Target, the toxin RelG from unclassified Bacteroidales: MYNVIFSKKAEKMLNKLPNDYYRLIKRHISSLEQNPRPFGYCKLVGSDDKYRIRTGDYRVVYSIKDDVLTVKVIKIDHRSEVYRV

Starting nanobody: QVQLQESGGGLVQAGGSLRLSCAASGSVTSSSNMGWYRQAPGKEREFVAGILYDGKTLYADSVKGRFTISRDNAKNTVYLQMNSLKPEDTAVYYCAVLEVYEYVRDGTYDVYAQYWGQGTQVTVSS

Predicted complex (target, then binder):
């Protein structure tokens, strides 16, 4: 079991979500306790040990420290916060 | 219709070099983001290198400093120069058309392969 912790930024965003999205995103984040590399995860390029999962129109960016069984949720972004290149 | 044809794979000794080529045709243009993935036996396909429409290059940490991606727009061809090869570089290498999203404030990229080629085998002996 991984311990899931949240950055201040991630907590703020979580508290702003509409209720349905809050429940869905919270459930997906909680499932990282059992499997931090679920189906559909991706490692981000250009950064050390950052990963993301998608939930609807949102991306959850997190890091994994396997040696201390810790997942840190770094931020939760709406898809409009990223720019297609 | 997208067509990608990889070439240049082969057997090479550790410490050696290979140059992979990817000839692109169909709807692939100089405005396309292009890149390379690889898949070793028993492992998931992983990102290796990318070259964006504006010439910016991206590299997986495991190949940074050893591999160089480039493109020749006149020939619609992408190259991967692989130097200082290690046995762990052994894999099938796939050319890909990339969909790329940038997190501007972090300087990180979320990269997807839209299309893949058939792949070319690279084997690095120790």
């Amino acid at each position: 079991m991984y311990n899931v912790i949240f950055s201040k930024k991630a907590e703020k965003m979580l508290n702003k979500l509409p209720n349905d999205y809050y429940r869905l995103i919270k459930r997906h984040i909680s499932s990282l306790e059992q499997n931090p590399r679920p189906f559909g995860y991706c490692k981000l390029v250009g950064s050390d040990d950052k990963y993301r999962i998608r939930t609807g129109d949102y991306r959850v960016v997190y890091s994994i420290k396997d040696d201390v069984l810790t997942v840190k949720v770094i931020k939760i972004d709406h898809r409009s916060e990223v720019y297609r290149v | 219709q997208v067509q990608l044809q990889e070439s240049g794979g082969g057997l090479v000794q550790a410490g050696g070099s290979l140059r992979l080529s990817c000839a692109a045709s169909g709807s692939v243009t100089s405005s396309s983001n292009m890149g390379w993935y690889r898949q070793a036996p028993g492992k998931e396909r992983e990102f290796v290198a990318g070259i964006l429409y504006d010439g910016k290059t991206l590299y997986a940490d495991s190949v940074k400093g050893r591999f160089t991606i480039s493109r020749d727009n006149a020939k619609n061809t992408v190259y991967l120069q692989m130097n200082s090869l290690k046995p762990e570089d052994t894999a099938v290498y796939y050319c890909a058309v990339l969909e790329v999203y940038e997190y501007v404030r972090d300087g990180t990229y979320d990269v997807y392969a839209q299309y893949w080629g058939q792949g070319t085998q690279v084997t690095v002996s120790s």

The site on RelG spans the loop around L44 to K50, a largely basic strand surface including R52, R54, R59 and K75, and the tail from E81 to V85. The nanobody meets it mainly through CDR3. Residues are numbered sequentially along each chain, without an antibody numbering scheme, and all mutations are in the nanobody.

Every structure here comes from a model, and every outcome is computed by scoring it, with nothing measured. Each mutant is built from and compared with the working design, the best one so far.

What happens with N33L, D106P, Y109G and Y112F together? N33 in CDR1 hydrogen-bonds to the backbone of target V85. In CDR3, D106 forms a salt bridge with target K75, Y109 pairs backbones with V45, and Y112 hydrogen-bonds to R52 and R54.

Prediction: The modelled interface deteriorates sharply, and no reliable pose emerges. Losing several polar side-chain contacts at once may be responsible, but no single mutation can be blamed.

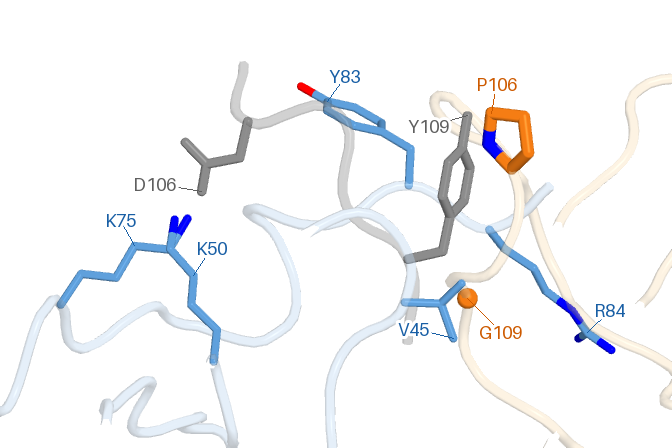
D106P and Y109G are overlaid on the earlier pose near target V45 and K75, with old side chains gray, new ones orange and target residues blue. Each close-up shows one of several predicted models, with close polar atoms joined by dashes; a bond that most other predictions lack is treated as absent in the text.

What does D110N do? This CDR3 aspartate lies against target L44 and forms salt bridges with R52 and R59.

Prediction: The score is essentially level, so the starting design stays. N110 hydrogen-bonds to target R52 and touches V82. The negative charge may be dispensable, though the nanobody also adopts a different pose, which clouds the comparison.

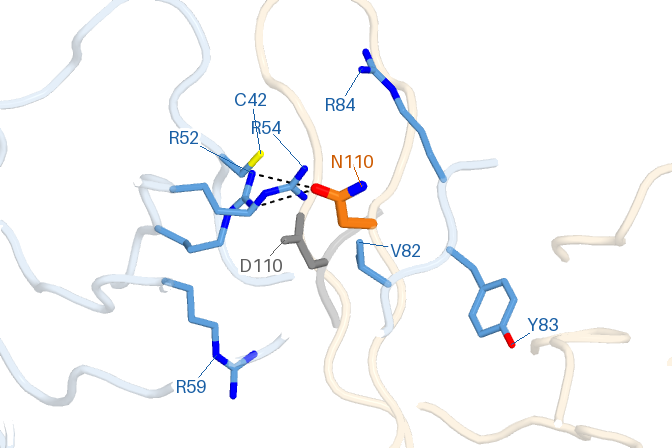
D110N is shown with target R52, R54, R59 and V82.

How does a mutant with L52N, L58V, G107E and Y112R fare? In CDR2, L52 grazes target V85 and L58 grazes V45. G107 lightly touches target V45 and G46, while Y112 engages R52 and R54.

Prediction: It is far inferior by the score and cannot be placed with confidence. An arginine at 112 could be repelled by the target's arginines, although the other mutations may also contribute.

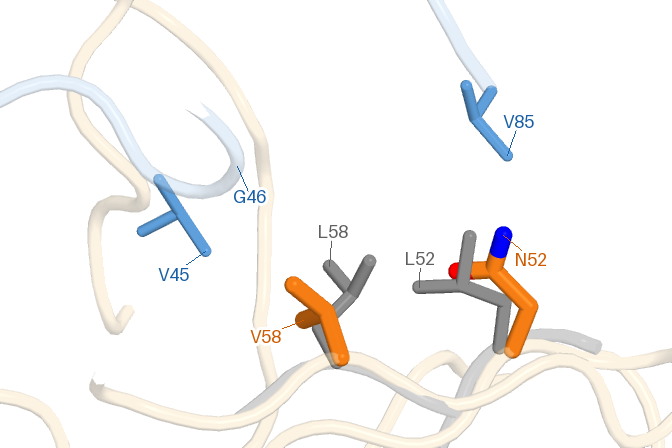
L52N and L58V are overlaid on the earlier pose near target V45, G46 and V85.

What follows from T108L? This CDR3 threonine rests against S47 in the target's loop.

Prediction: The modelled interface improves, and the mutant becomes the working design. L108 keeps target S47 and also reaches L44, G46 and K50, so the larger nonpolar side chain probably covers the loop more fully. Elsewhere, framework D61 gains packing against target D48 and a hydrogen bond to its backbone, while nanobody D106 comes near the like-charged target D77.

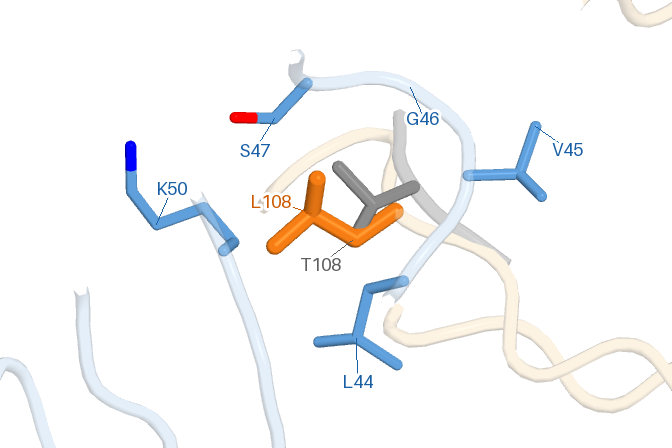
T108L is shown with target L44, G46, S47 and K50.

What is the effect of E102A? This CDR3 glutamate hydrogen-bonds to target Y83, backbone to backbone.

Prediction: The modelled interface holds about steady, and the mutation is not adopted. A102 makes the same bond, which suggests that the glutamate side chain adds little.

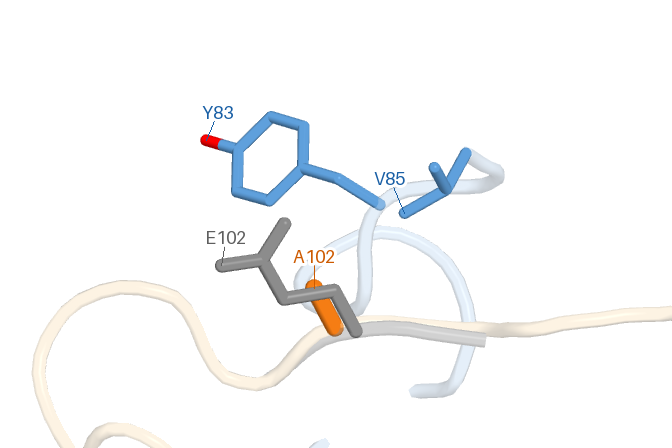
E102A is shown with target Y83 and V85.

And Y103R? This CDR3 tyrosine sits on a hydrophobic patch formed by target L44, V61 and V82.

Prediction: The mutant is inferior by the score. R103 retains target L44 and V82 and forms a salt bridge with D77, but it loses V61 and brings positive charge close to K75. Repulsion and poorer packing plausibly outweigh the new ion pair.

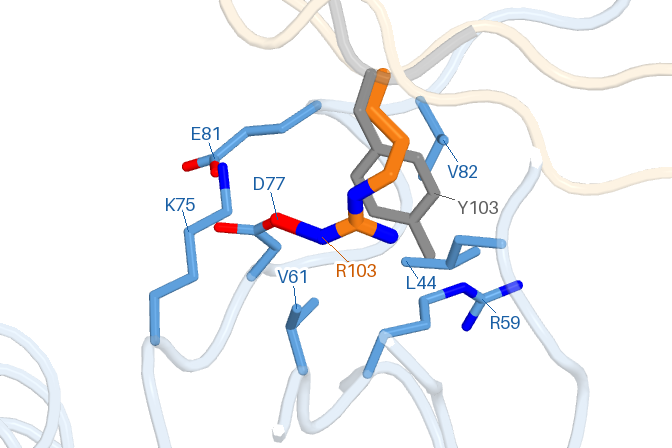
Y103R is shown with target L44, V61, K75, D77 and V82.

What comes of Y101V? The ring of Y101, in CDR3, lies along target V82, Y83 and R84.

Prediction: The modelled interface deteriorates. V101 touches only target V82, apparently being too short to cover the tail as tyrosine does.

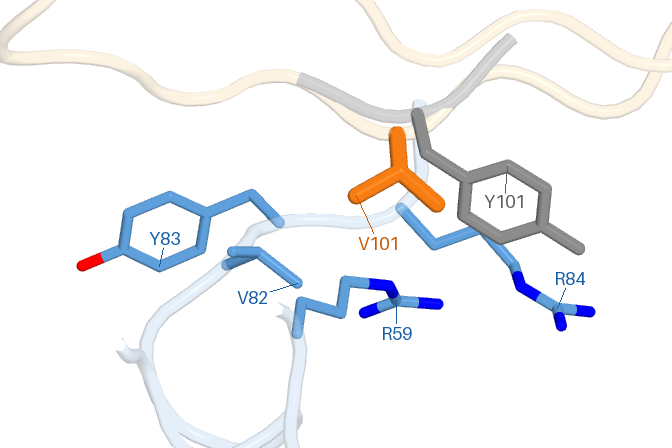
Y101V is shown with target V82, Y83 and R84.

What if Y53N, G107L, D110H and V111I are combined? Y53 in CDR2 rests on target V85, and G107 brushes V45 and G46. D110 contacts target L44 and pairs with R52, while V111 leans on V45.

Prediction: This mutant is greatly inferior by the score, with no dependable pose. Removing an aromatic contact and a salt bridge while adding bulk beside the target's loop could all matter, and their effects cannot be separated.

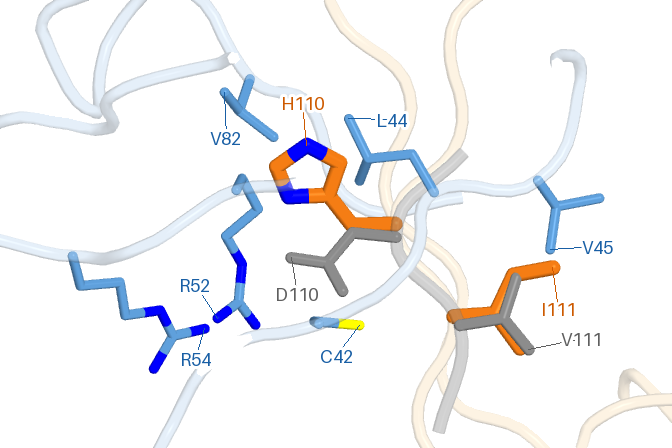
D110H and V111I are overlaid on the earlier pose near target L44, V45, R52 and R54.

How does E99D compare? E99, early in CDR3, lies against target R84 and forms a salt bridge with it.

Prediction: The score is little changed, and E99 stays. The shorter D99 loses the packing but keeps the salt bridge, so either acid seems to serve.

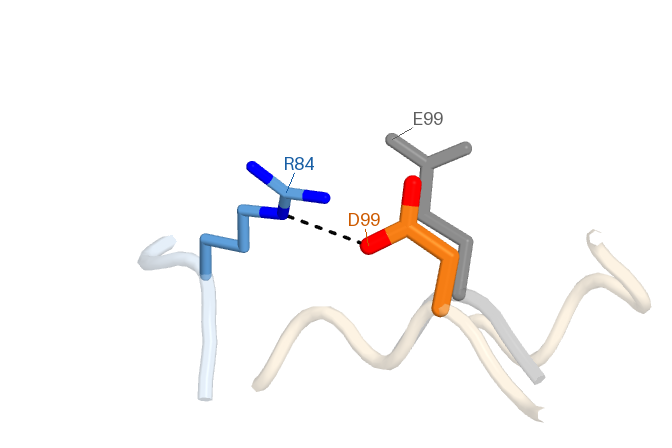
E99D is shown with target R84.

What about E99Q, V104M, D106W and L108F, all in CDR3? E99 and D106 form salt bridges with target R84 and K75, respectively. V104 touches target Y83, and L108 covers L44, G46, S47 and K50.

Prediction: The modelled interface deteriorates severely, leaving the pose uncertain. Stripping acids that face basic target residues is a possible cause, as is crowding from the larger side chains.

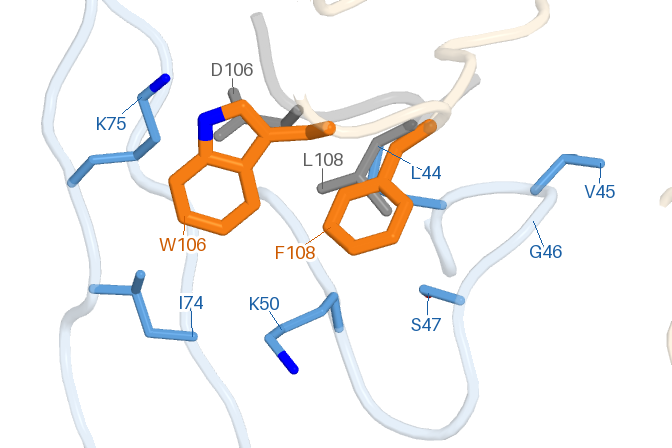
L108F and D106W are shown with target L44, S47, K50 and K75.

What results from the consecutive mutations E102A, Y103D, V104P and R105E? E102 pairs backbones with target Y83, Y103 covers L44, V61 and V82, and V104 touches Y83. R105 has no consistent target contact.

Prediction: The mutant is superior by the score, and all four mutations enter the working design. A102 keeps the backbone bond, and both it and P104 lie against target Y83. D103 forms salt bridges with target R59 and K75 and still touches V82, while E105 pairs with target K9 and K75, though both acids sit near D77. Nanobody D110 also gains a salt bridge to target R54.

A more negative loop probably suits this basic surface, and proline may stiffen it. E102A made little difference alone, and none of the others is isolated here.

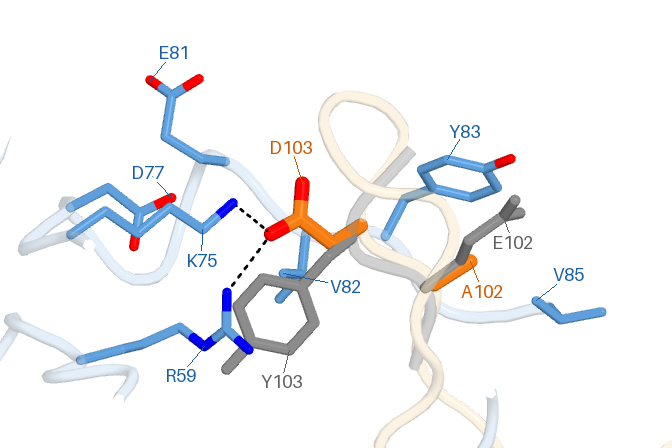
Y103D and E102A are shown with target R59, K75, D77, V82 and Y83.

Where do E99M, Y101L, D103G and L108F lead? E99 pairs with target R84, and Y101 now lies on Y83 and R84. D103 bridges to target R59 and K75, and L108 covers the loop from L44 to K50.

Prediction: The modelled interface deteriorates. M99 touches target R84 without a salt bridge, L101 contacts V82 and R84, and G103 only skims its surroundings. F108 gives up target G46 and reaches V61. Nanobody E105 also loses its bridge to target K75, while D61 gains one to target K43. The net loss of ion pairs may explain the result, but the blame cannot be divided.

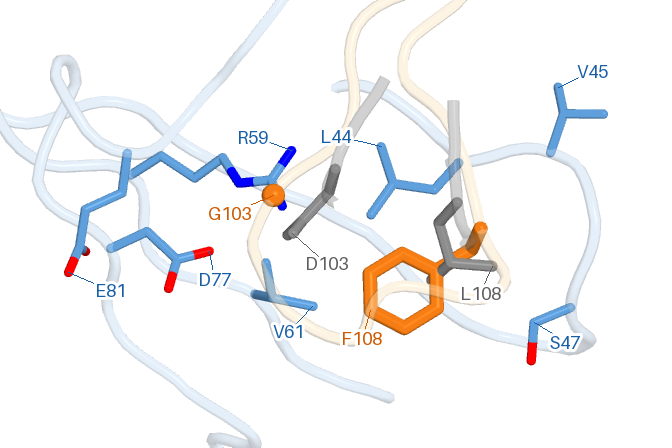
L108F and D103G are shown with target L44, S47, R59 and V61.

What does D110K bring? In the working design, D110 touches target L44 and forms salt bridges with R52 and R54.

Prediction: The mutant is far inferior by the score, and the model finds no convincing pose. Since neutral asparagine was tolerated earlier, placing a long, positive side chain among the target's arginines is a likelier cause than losing the acid.

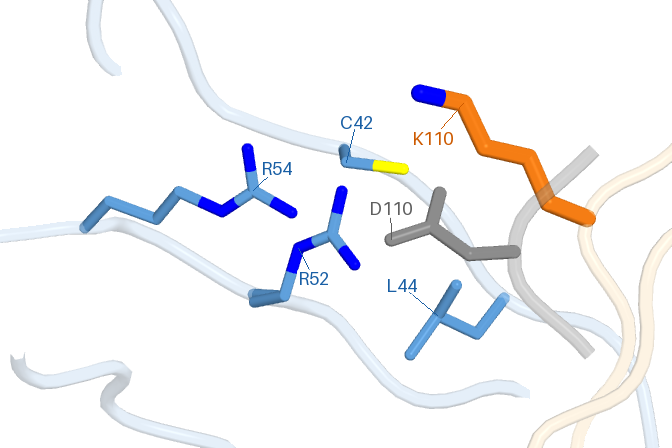
D110K is shown with target L44, R52 and R54.

How do L52R, Y59D, A102E and V111T fare together? In CDR2, L52 and Y59 make glancing contact with target V85 and V45, respectively. A102 bonds to and lies against target Y83, and V111 rests on V45.

Prediction: The modelled interface deteriorates greatly, with no trustworthy pose. Charged or polar groups beside the target's valines may be unfavorable. A102E restores a residue present in earlier working designs, making it a less obvious suspect.

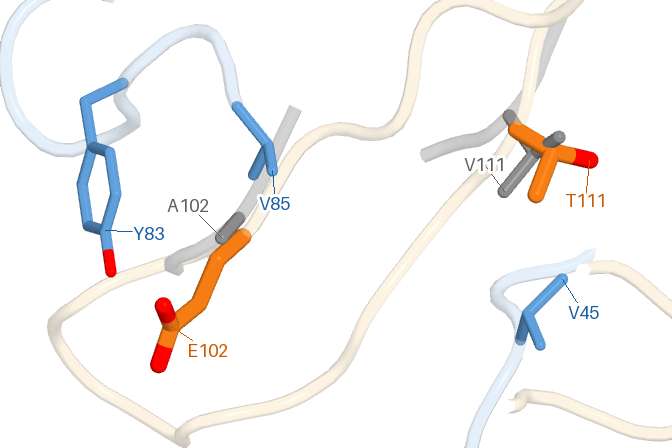
A102E and V111T are overlaid on the earlier pose near target V45, Y83 and V85.

What happens with D103L? The aspartate forms salt bridges with target R59 and K75, touches V82 and sits near the like-charged D77.

Prediction: The modelled interface improves, and L103 joins the working design. Leucine packs against target L44 and V82. Nanobody P104 now contacts target D77 and E81 and hydrogen-bonds through its backbone to K75, while Y101, A102 and P104 lose their packing on Y83.

Hydrophobic contact without a nearby charge conflict seems worth more here than the salt bridges, consistent with tyrosine outscoring arginine. The earlier gain that included Y103D may therefore have owed much to the accompanying mutations.

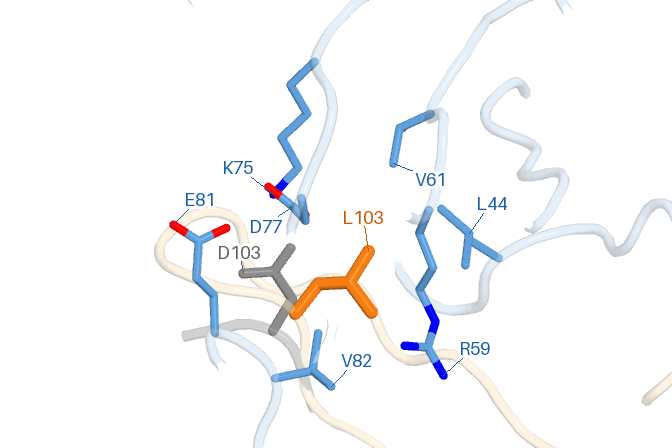
D103L is shown with target L44, R59, K75, D77 and V82.

What is the effect of N33V, Y53R, A102F and Y109E? N33 hydrogen-bonds to the backbone of target V85, and Y53 rests on that residue. A102 and Y109 pair backbones with target Y83 and V45, respectively.

Prediction: By the score the mutant is greatly inferior, and its pose is unresolved. Valine cannot make the side-chain hydrogen bond of N33, and the other mutations may disturb packing, but the cause remains uncertain.

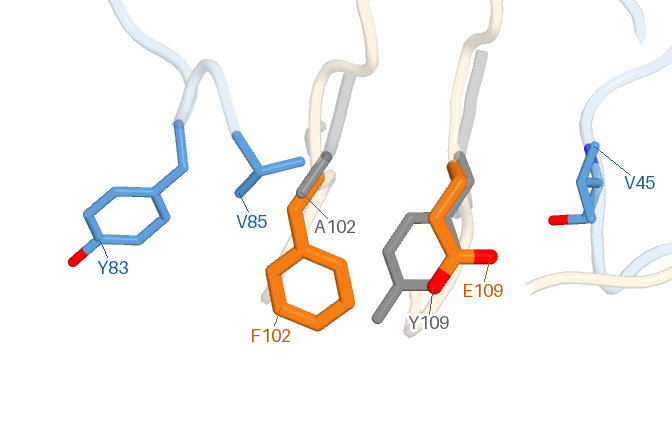
A102F and Y109E are overlaid on the earlier pose near target V45, Y83 and V85.

The best design overall carries E102A, Y103L, V104P, R105E and T108L. Its interface is modelled with confidence and is far superior to the starting one by the score.

Final nanobody: QVQLQESGGGLVQAGGSLRLSCAASGSVTSSSNMGWYRQAPGKEREFVAGILYDGKTLYADSVKGRFTISRDNAKNTVYLQMNSLKPEDTAVYYCAVLEVYALPEDGLYDVYAQYWGQGTQVTVSS

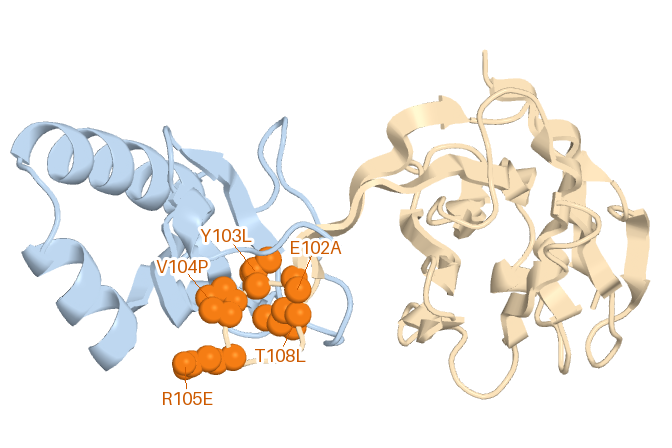
The final complex has the target in pale blue, the nanobody in pale orange and the side chains that differ from the start as orange spheres.

So what does RelG want from a binder? The predictions favor a CDR3 that pairs backbones with the target, through nanobody positions 100, 102 and 109 to target V85, Y83 and V45, and adds hydrophobic packing. The clearest gains come from leucine at 108, over the target's L44 to K50 loop, and leucine at 103, against target L44 and V82. Tyrosine is preferred to valine at 101, along the target's tail, while alanine suffices at 102.

Around this core, the models favor acidic or polar groups facing the target's basic residues: either acid at 99 for R84, aspartate or possibly asparagine at 110 for R52, D106 for K75, and Y112 for R52 and R54. Evidence for those last two, for P104 and E105, and for keeping N33, Y53 and V111 against the target's valines comes only from modelled contacts and combined mutations.

The predictions argue against positive charge at 103 or 110, against shrinking 101 to valine, and against disturbing several established polar contacts or valine contacts at once.